Interviewer: The target is a DUF3892 domain-containing protein from Cellulomonas.

Target sequence: MSIRITHIRLSDGIRDHEHITDVRWTSREDHGEGVSSSAAVVKWIDKEGGRAFVGSNGTEQRVTTVHPAFGTAHLRTCADGSWTDNLLALDEF

Starting nanobody: DVQLVESGGGSVQAGGSLRLSCAASGKTLSDLGIGWFRQAPGKEREGVAAGRLEYGMEYYADSVKGRFTVSLDNAENTVYLQMNSLKPEDTALYYCAARLSRSMFSLSPENYDYWGQGTQVTVSS

Predicted structure:
Amino acid sequence: MSIRITHIRLSDGIRDHEHITDVRWTSREDHGEGVSSSAAVVKWIDKEGGRAFVGSNGTEQRVTTVHPAFGTAHLRTCADGSWTDNLLALDEF
Amino acid sequence: DVQLVESGGGSVQAGGSLRLSCAASGKTLSDLGIGWFRQAPGKEREGVAAGRLEYGMEYYADSVKGRFTVSLDNAENTVYLQMNSLKPEDTALYYCAARLSRSMFSLSPENYDYWGQGTQVTVSS
């Protein structure tokens, strides 16, 4: 099971990774669509090996979890061993 | 070793609501991938909702999104399907299903290991 994140919800209108509160996503294997908190997706990736992506058609980037020493665990995209900001480019919902 | 029992089906008018229950024994539902499925007469069984409910990861078929909601009651080891704004097209035998794979949940019935007996939902116009 893997998902494509298509939209983000931001707290207080602040566009950064720690303010992404919820994501809308689609299943990459069937026609399902869901909405989950960022915390839920972090736990799903960490605890169950869940796979999440942003983008499509050969431009997909893997979503990973970030656990800062100070601050909130959150989601970020990654390409070639470096973090990227493709989640922040998504439309809000 | 996992037993699932659905309940809460019945007859309602179009636009009405029903809540289905799926009680489990043998394993804790919070440790499983959960799916709700339905089968109308003469049609193949289709997925309506699936998820890993302990983490709040769930999703819905396009035909029911916005109308159906799944939830988990850990204390009762029971999953619910809240069905609102029901249409005659929702008439079917509804099944609860569970899968042992911790990372896997889908709307595809072949991915599920345990099935309930089903509960009938009938929506009249």

Designer: All structures and outcomes here are computed predictions, untested by experiment.

Interviewer: Numbering each chain sequentially, what does Phe105→Asn do in the nanobody's CDR3?

Designer: It underperforms in silico, so the starting design remains the parent. A small amide replaces an aromatic ring, but neither version is placed reliably on the target, so contacts cannot explain the result.

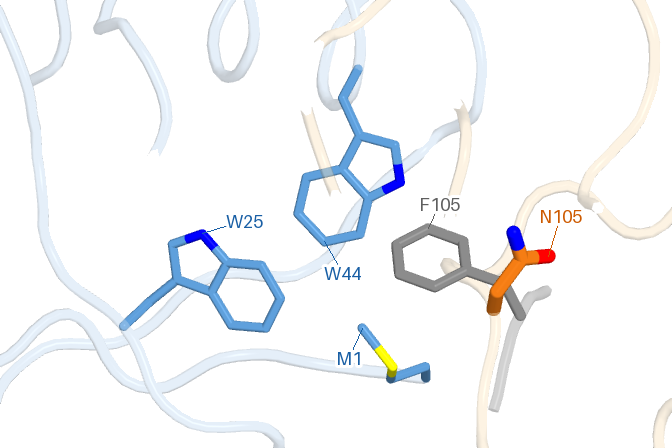
Phe105→Asn, with the old side chain gray, the new one orange, and target Met1, Trp25 and Trp44 blue. Each close-up shows one of several predicted models, with close polar atoms joined by dashes; the text follows the consensus of the predictions, so the two can differ.

Interviewer: What about Tyr59→Phe, in CDR2?

Designer: The predicted effect is negative, and tyrosine stays. Only a hydroxyl is removed, but with both binding modes uncertain, I cannot assign it a partner.

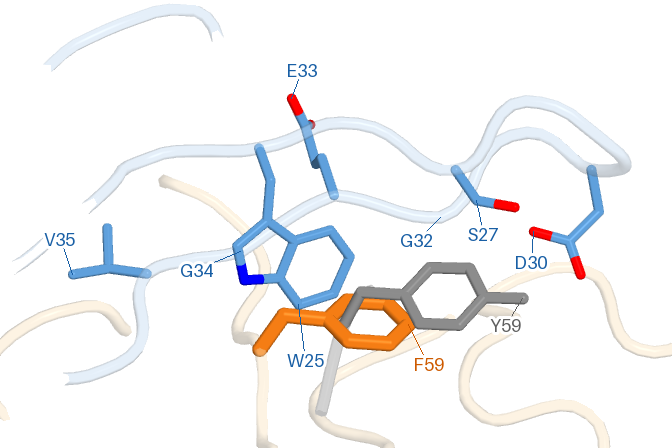
Tyr59→Phe, with target residues including Trp25, Ser27 and Asp30.

Interviewer: And Tyr59→Lys?

Designer: This candidate also underperforms in silico and is dropped. A flexible, positive side chain replaces the ring, again without a dependable complex to interpret.

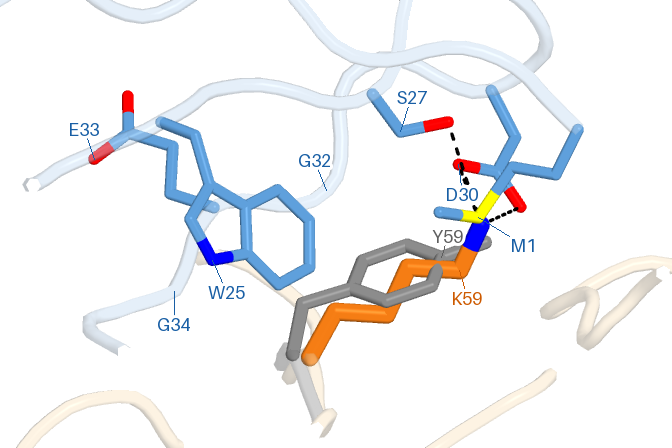
Tyr59→Lys, with target residues including Trp25, Asp30 and Glu33.

Interviewer: How does Glu54→Ile in CDR2 fare?

Designer: It is predicted to bind far more tightly and becomes the parent. The nanobody now adopts a well-defined placement, yet Ile54 makes no consistent target contact. Removing a negative charge near an acidic site may help, or the loop's shape may change, but both are inferences.

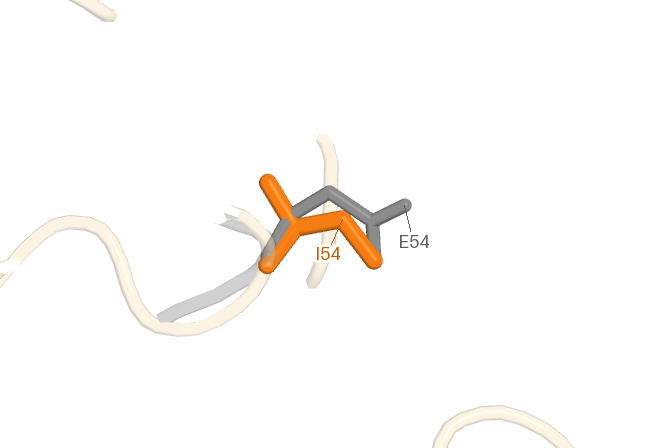
Glu54→Ile, with no target residue near enough to draw.

Interviewer: On that parent, what does Phe105→Tyr do?

Designer: It is expected to reduce affinity sharply, so phenylalanine stays. Phe105 rests against target Met1 and Trp44, whereas the tyrosine candidate has no reliable placement. Those hydrophobic neighbors may leave the added hydroxyl without room or a partner.

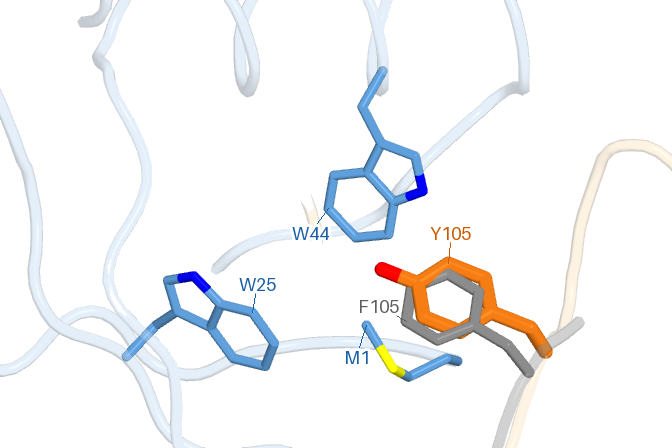
Phe105→Tyr beside target Met1, Trp25 and Trp44.

Interviewer: And next door, Ser106→Asp?

Designer: That is predicted to destabilize the complex greatly and is discarded. Ser106 only grazes target Asp30, and with aspartate the binding mode becomes uncertain. Repulsion between the carboxylates is a plausible cause.

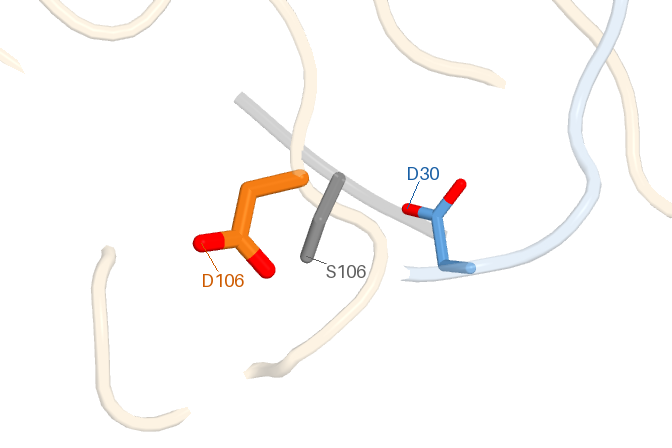
Ser106→Asp beside target Asp30.

Interviewer: What happens with Leu107→Asn?

Designer: The predicted effect is strongly negative, so the parent stands. Leu107 lies against target Asp30 and also makes a backbone hydrogen bond to it. With asparagine, no dependable arrangement emerges. Since asparagine could offer the same backbone bond, leucine's nonpolar side chain probably matters.

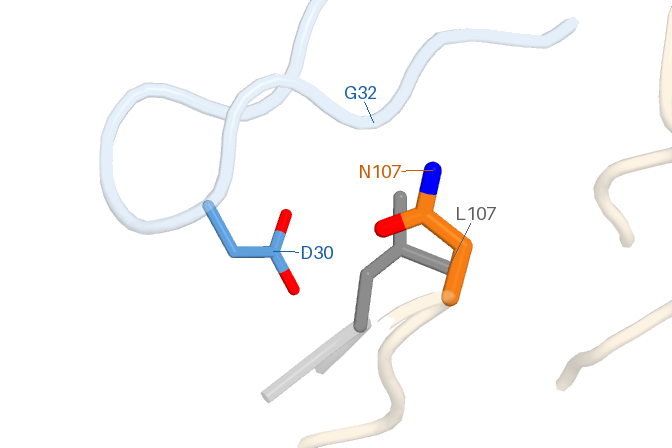
Leu107→Asn beside target Asp30 and Gly32.

Interviewer: What does Tyr59→Lys do with Ile54 present?

Designer: Predicted binding is about unchanged, and tyrosine is retained. Tyr59 contacts target Met1, Trp25, Ser27, Asp30, Gly32 and Glu33, hydrogen bonding to Asp30. Lysine loses Met1 but keeps the other packing, with a hydrogen bond to Ser27 and a salt bridge to Asp30. Its long chain and charged tip seem to compensate for the ring.

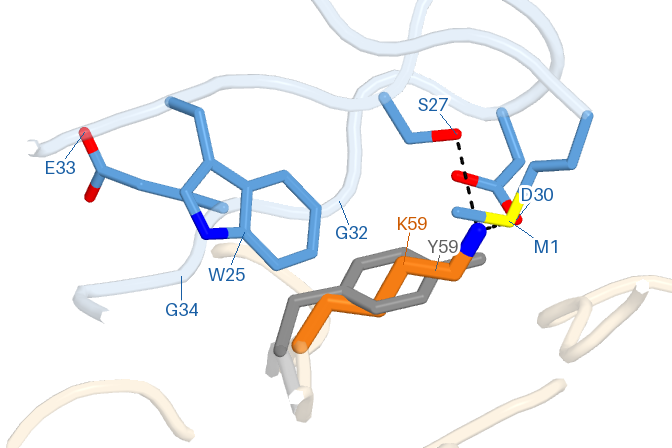
Tyr59→Lys, with target residues including Met1, Trp25, Ser27 and Asp30.

Interviewer: How about Leu107→Asp?

Designer: It is predicted to bind much more weakly, and leucine stays. The defined placement, with Leu107 against target Asp30, is lost again. Like charges may repel, but neutral asparagine also fares badly, so losing leucine's packing is the simpler shared explanation.

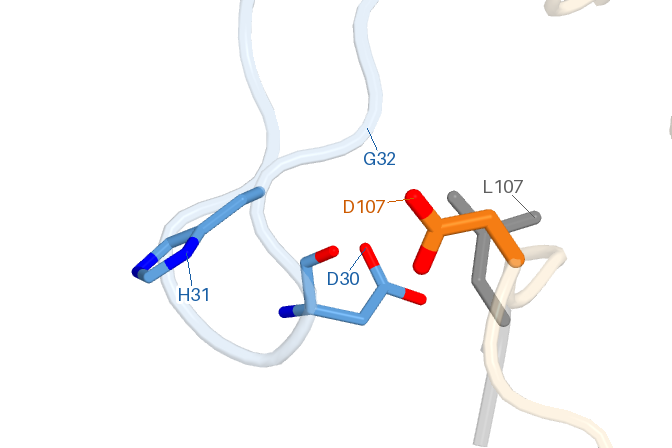
Leu107→Asp beside target Asp30, His31 and Gly32.

Interviewer: And Tyr59→Asn?

Designer: This candidate underperforms badly in silico and is set aside. Its position on the target is unresolved. Asparagine is probably too short to span the surface from target Trp25 to Asp30, which tyrosine and lysine both cover.

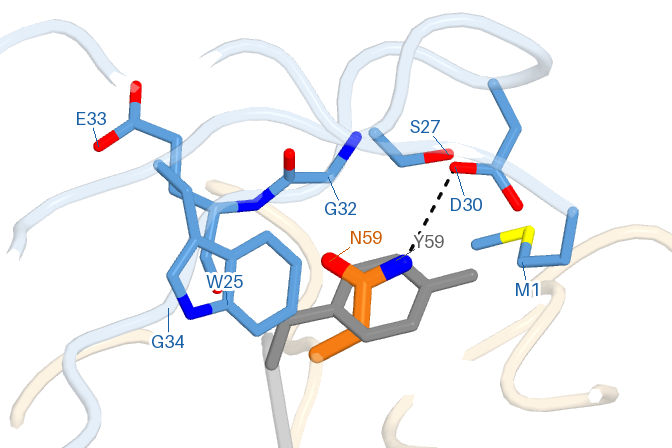
Tyr59→Asn, with target residues including Trp25, Ser27 and Asp30.

Interviewer: What does Tyr55→Ile do in CDR2?

Designer: It is expected to enhance affinity greatly and joins Ile54 in the parent. Tyrosine lies against target Lys43, Lys47 and Glu48. Isoleucine keeps Lys43 and Glu48 but trades Lys47 for Trp44. A compact, branched side chain may fit the hydrophobic part of this helix better.

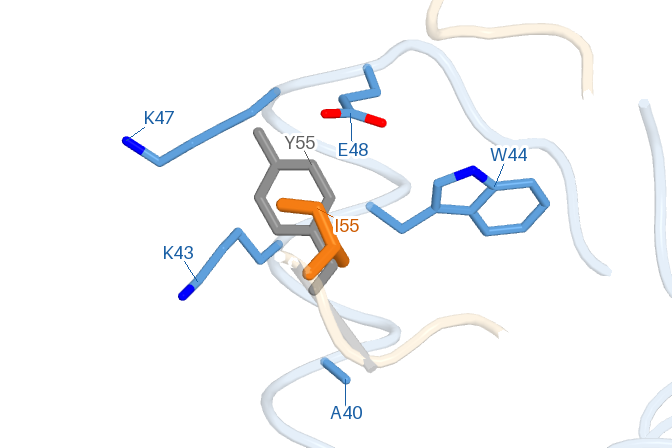
Tyr55→Ile beside target Ala40, Lys43, Trp44, Lys47 and Glu48.

Interviewer: And Glu58→Leu, in the same loop?

Designer: The predicted effect is strongly negative, so glutamate remains. Either residue merely brushes target Trp25, Gly34, Val35 and Ser36 on the strands, so the contacts do not explain the loss.

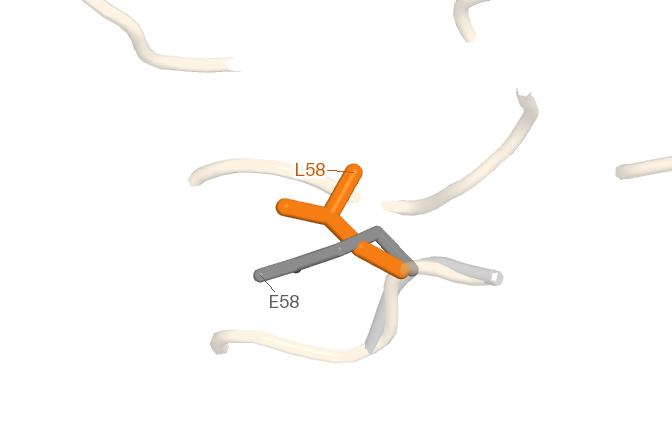
Glu58→Leu, with no target residue within drawing range.

Interviewer: What about Met104→Lys in CDR3?

Designer: It is predicted to stabilize the complex and is carried forward. Both residues make only glancing contact with target Met1, but the nanobody's neighboring Ser103 now settles against target Glu48. The benefit may come from a loop adjustment or from added positive charge near an acidic surface.

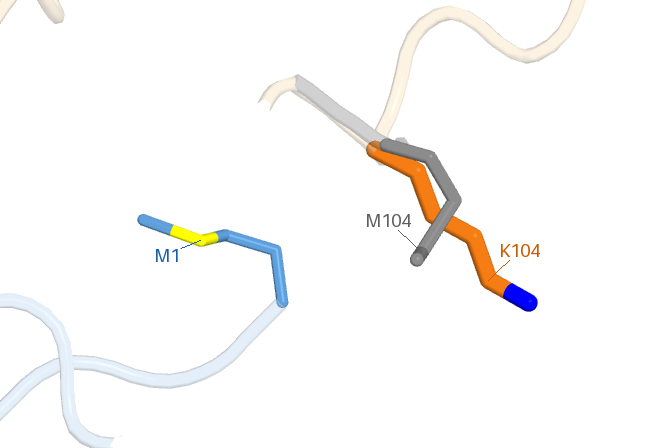
Met104→Lys beside target Met1.

Interviewer: How does Ile55→Trp compare with that parent?

Designer: It is expected to reduce affinity, so isoleucine stays. In this parent, Ile55 contacts target Ala40, Lys43, Trp44 and Glu48. Tryptophan gains Lys47 and a hydrogen bond to Glu48 but loses Ala40 and Trp44, while the nanobody's Ser103 loses its packing against Glu48. Like tyrosine, it may be too bulky to nestle beside Trp44.

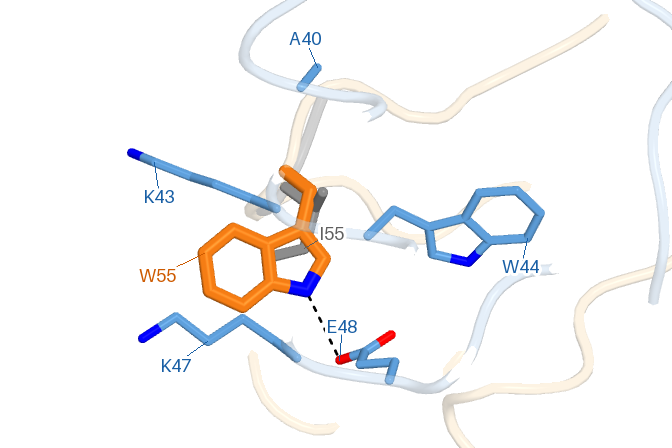
Ile55→Trp beside target Ala40, Lys43, Trp44, Lys47 and Glu48.

Interviewer: What does Ser103→Ala do?

Designer: The predicted effect is neutral, and the parent is kept. Alanine meets target Glu48 as serine does, suggesting the hydroxyl is dispensable. The nanobody's Arg52 gains packing against Glu48 without evident benefit.

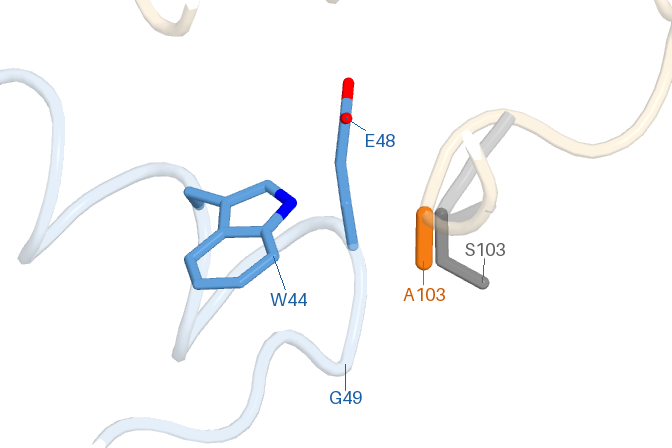
Ser103→Ala beside target Trp44, Glu48 and Gly49.

Interviewer: And Ser108→Tyr, also in CDR3?

Designer: It performs comparably in silico and is not adopted. Serine has no lasting target contact, while tyrosine reaches target Glu29 and Asp30 and hydrogen bonds to the Glu29 backbone. However, the nanobody's Ser103 loses its packing against target Glu48, possibly offsetting the gain.

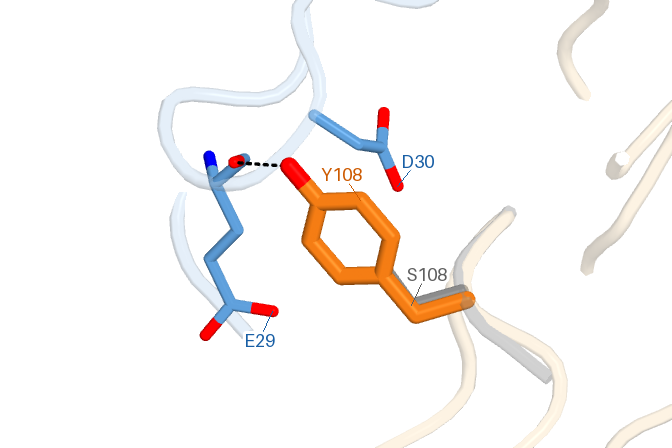
Ser108→Tyr beside target Glu29 and Asp30.

Interviewer: What happens with Arg102→Pro?

Designer: Expected affinity stays about level, so arginine remains. Both residues only skim target Glu48, though the nanobody's Arg52 gains packing there. The charge at position 102 appears unnecessary.

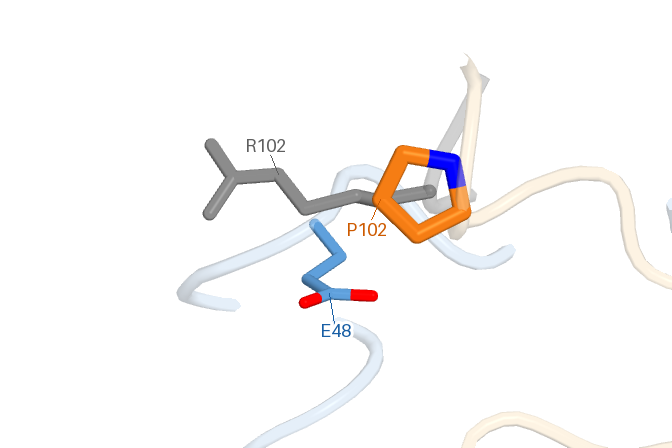
Arg102→Pro beside target Glu48.

Interviewer: And Ser103→Pro?

Designer: It is predicted to bind about as tightly as the parent, which is retained. Proline preserves the contact with target Glu48, so this position seems to accept several small side chains.

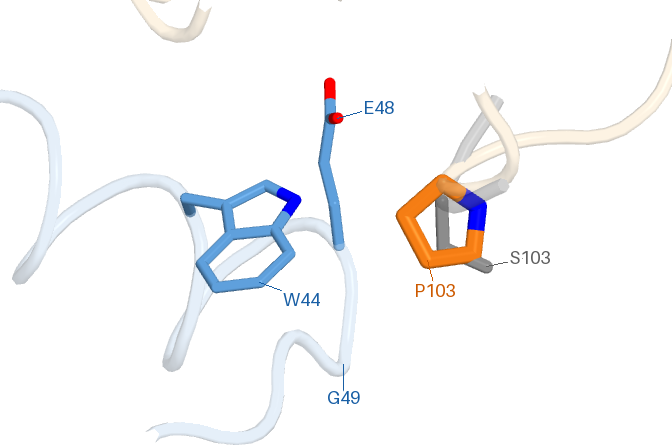
Ser103→Pro beside target Trp44, Glu48 and Gly49.

Interviewer: Which design is best overall?

Designer: The one carrying Glu54→Ile/Tyr55→Ile/Met104→Lys. It far outperforms the start in silico and has a confidently modelled interface.

Its sequence: DVQLVESGGGSVQAGGSLRLSCAASGKTLSDLGIGWFRQAPGKEREGVAAGRLIIGMEYYADSVKGRFTVSLDNAENTVYLQMNSLKPEDTALYYCAARLSRSKFSLSPENYDYWGQGTQVTVSS

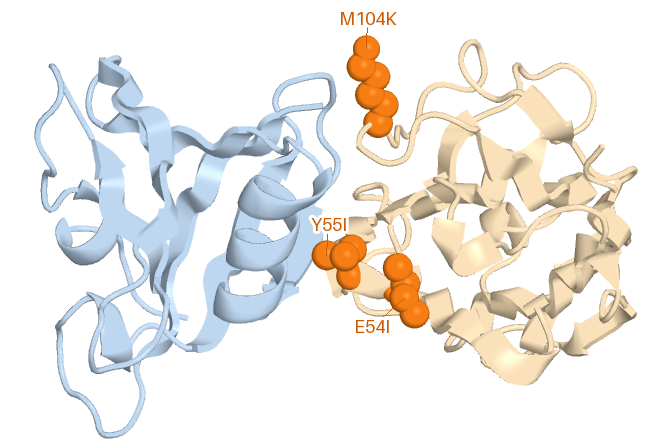
The whole complex, with the target pale blue, the nanobody pale orange and the mutated side chains as orange spheres.

Interviewer: What does this target want from a binder?

Designer: The predictions favor hydrophobic packing around target Trp44. Compact Ile55 fits against the helix, Phe105 meets target Met1 and Trp44, and Met57 contacts target Trp25, Val41 and Trp44. Near target Asp30, they favor leucine at 107 and a long side chain with a polar tip, tyrosine or lysine, at 59.

Polar contacts complete the modelled interface, though no mutation tests them. The nanobody's Arg52 and Lys65 form salt bridges with target Glu48 and Glu33, respectively, and its Gly56 and Tyr60 make backbone hydrogen bonds to target Ser36 and Glu33.

The predictions also favor Ile54, Glu58 and Lys104 in the nanobody despite little direct contact, while positions 102, 103 and 108 tolerate the mutations tried. They argue against bulky aromatics at 55, leucine at 58, asparagine at 59, tyrosine or asparagine at 105, aspartate at 106, and short polar or acidic side chains at 107.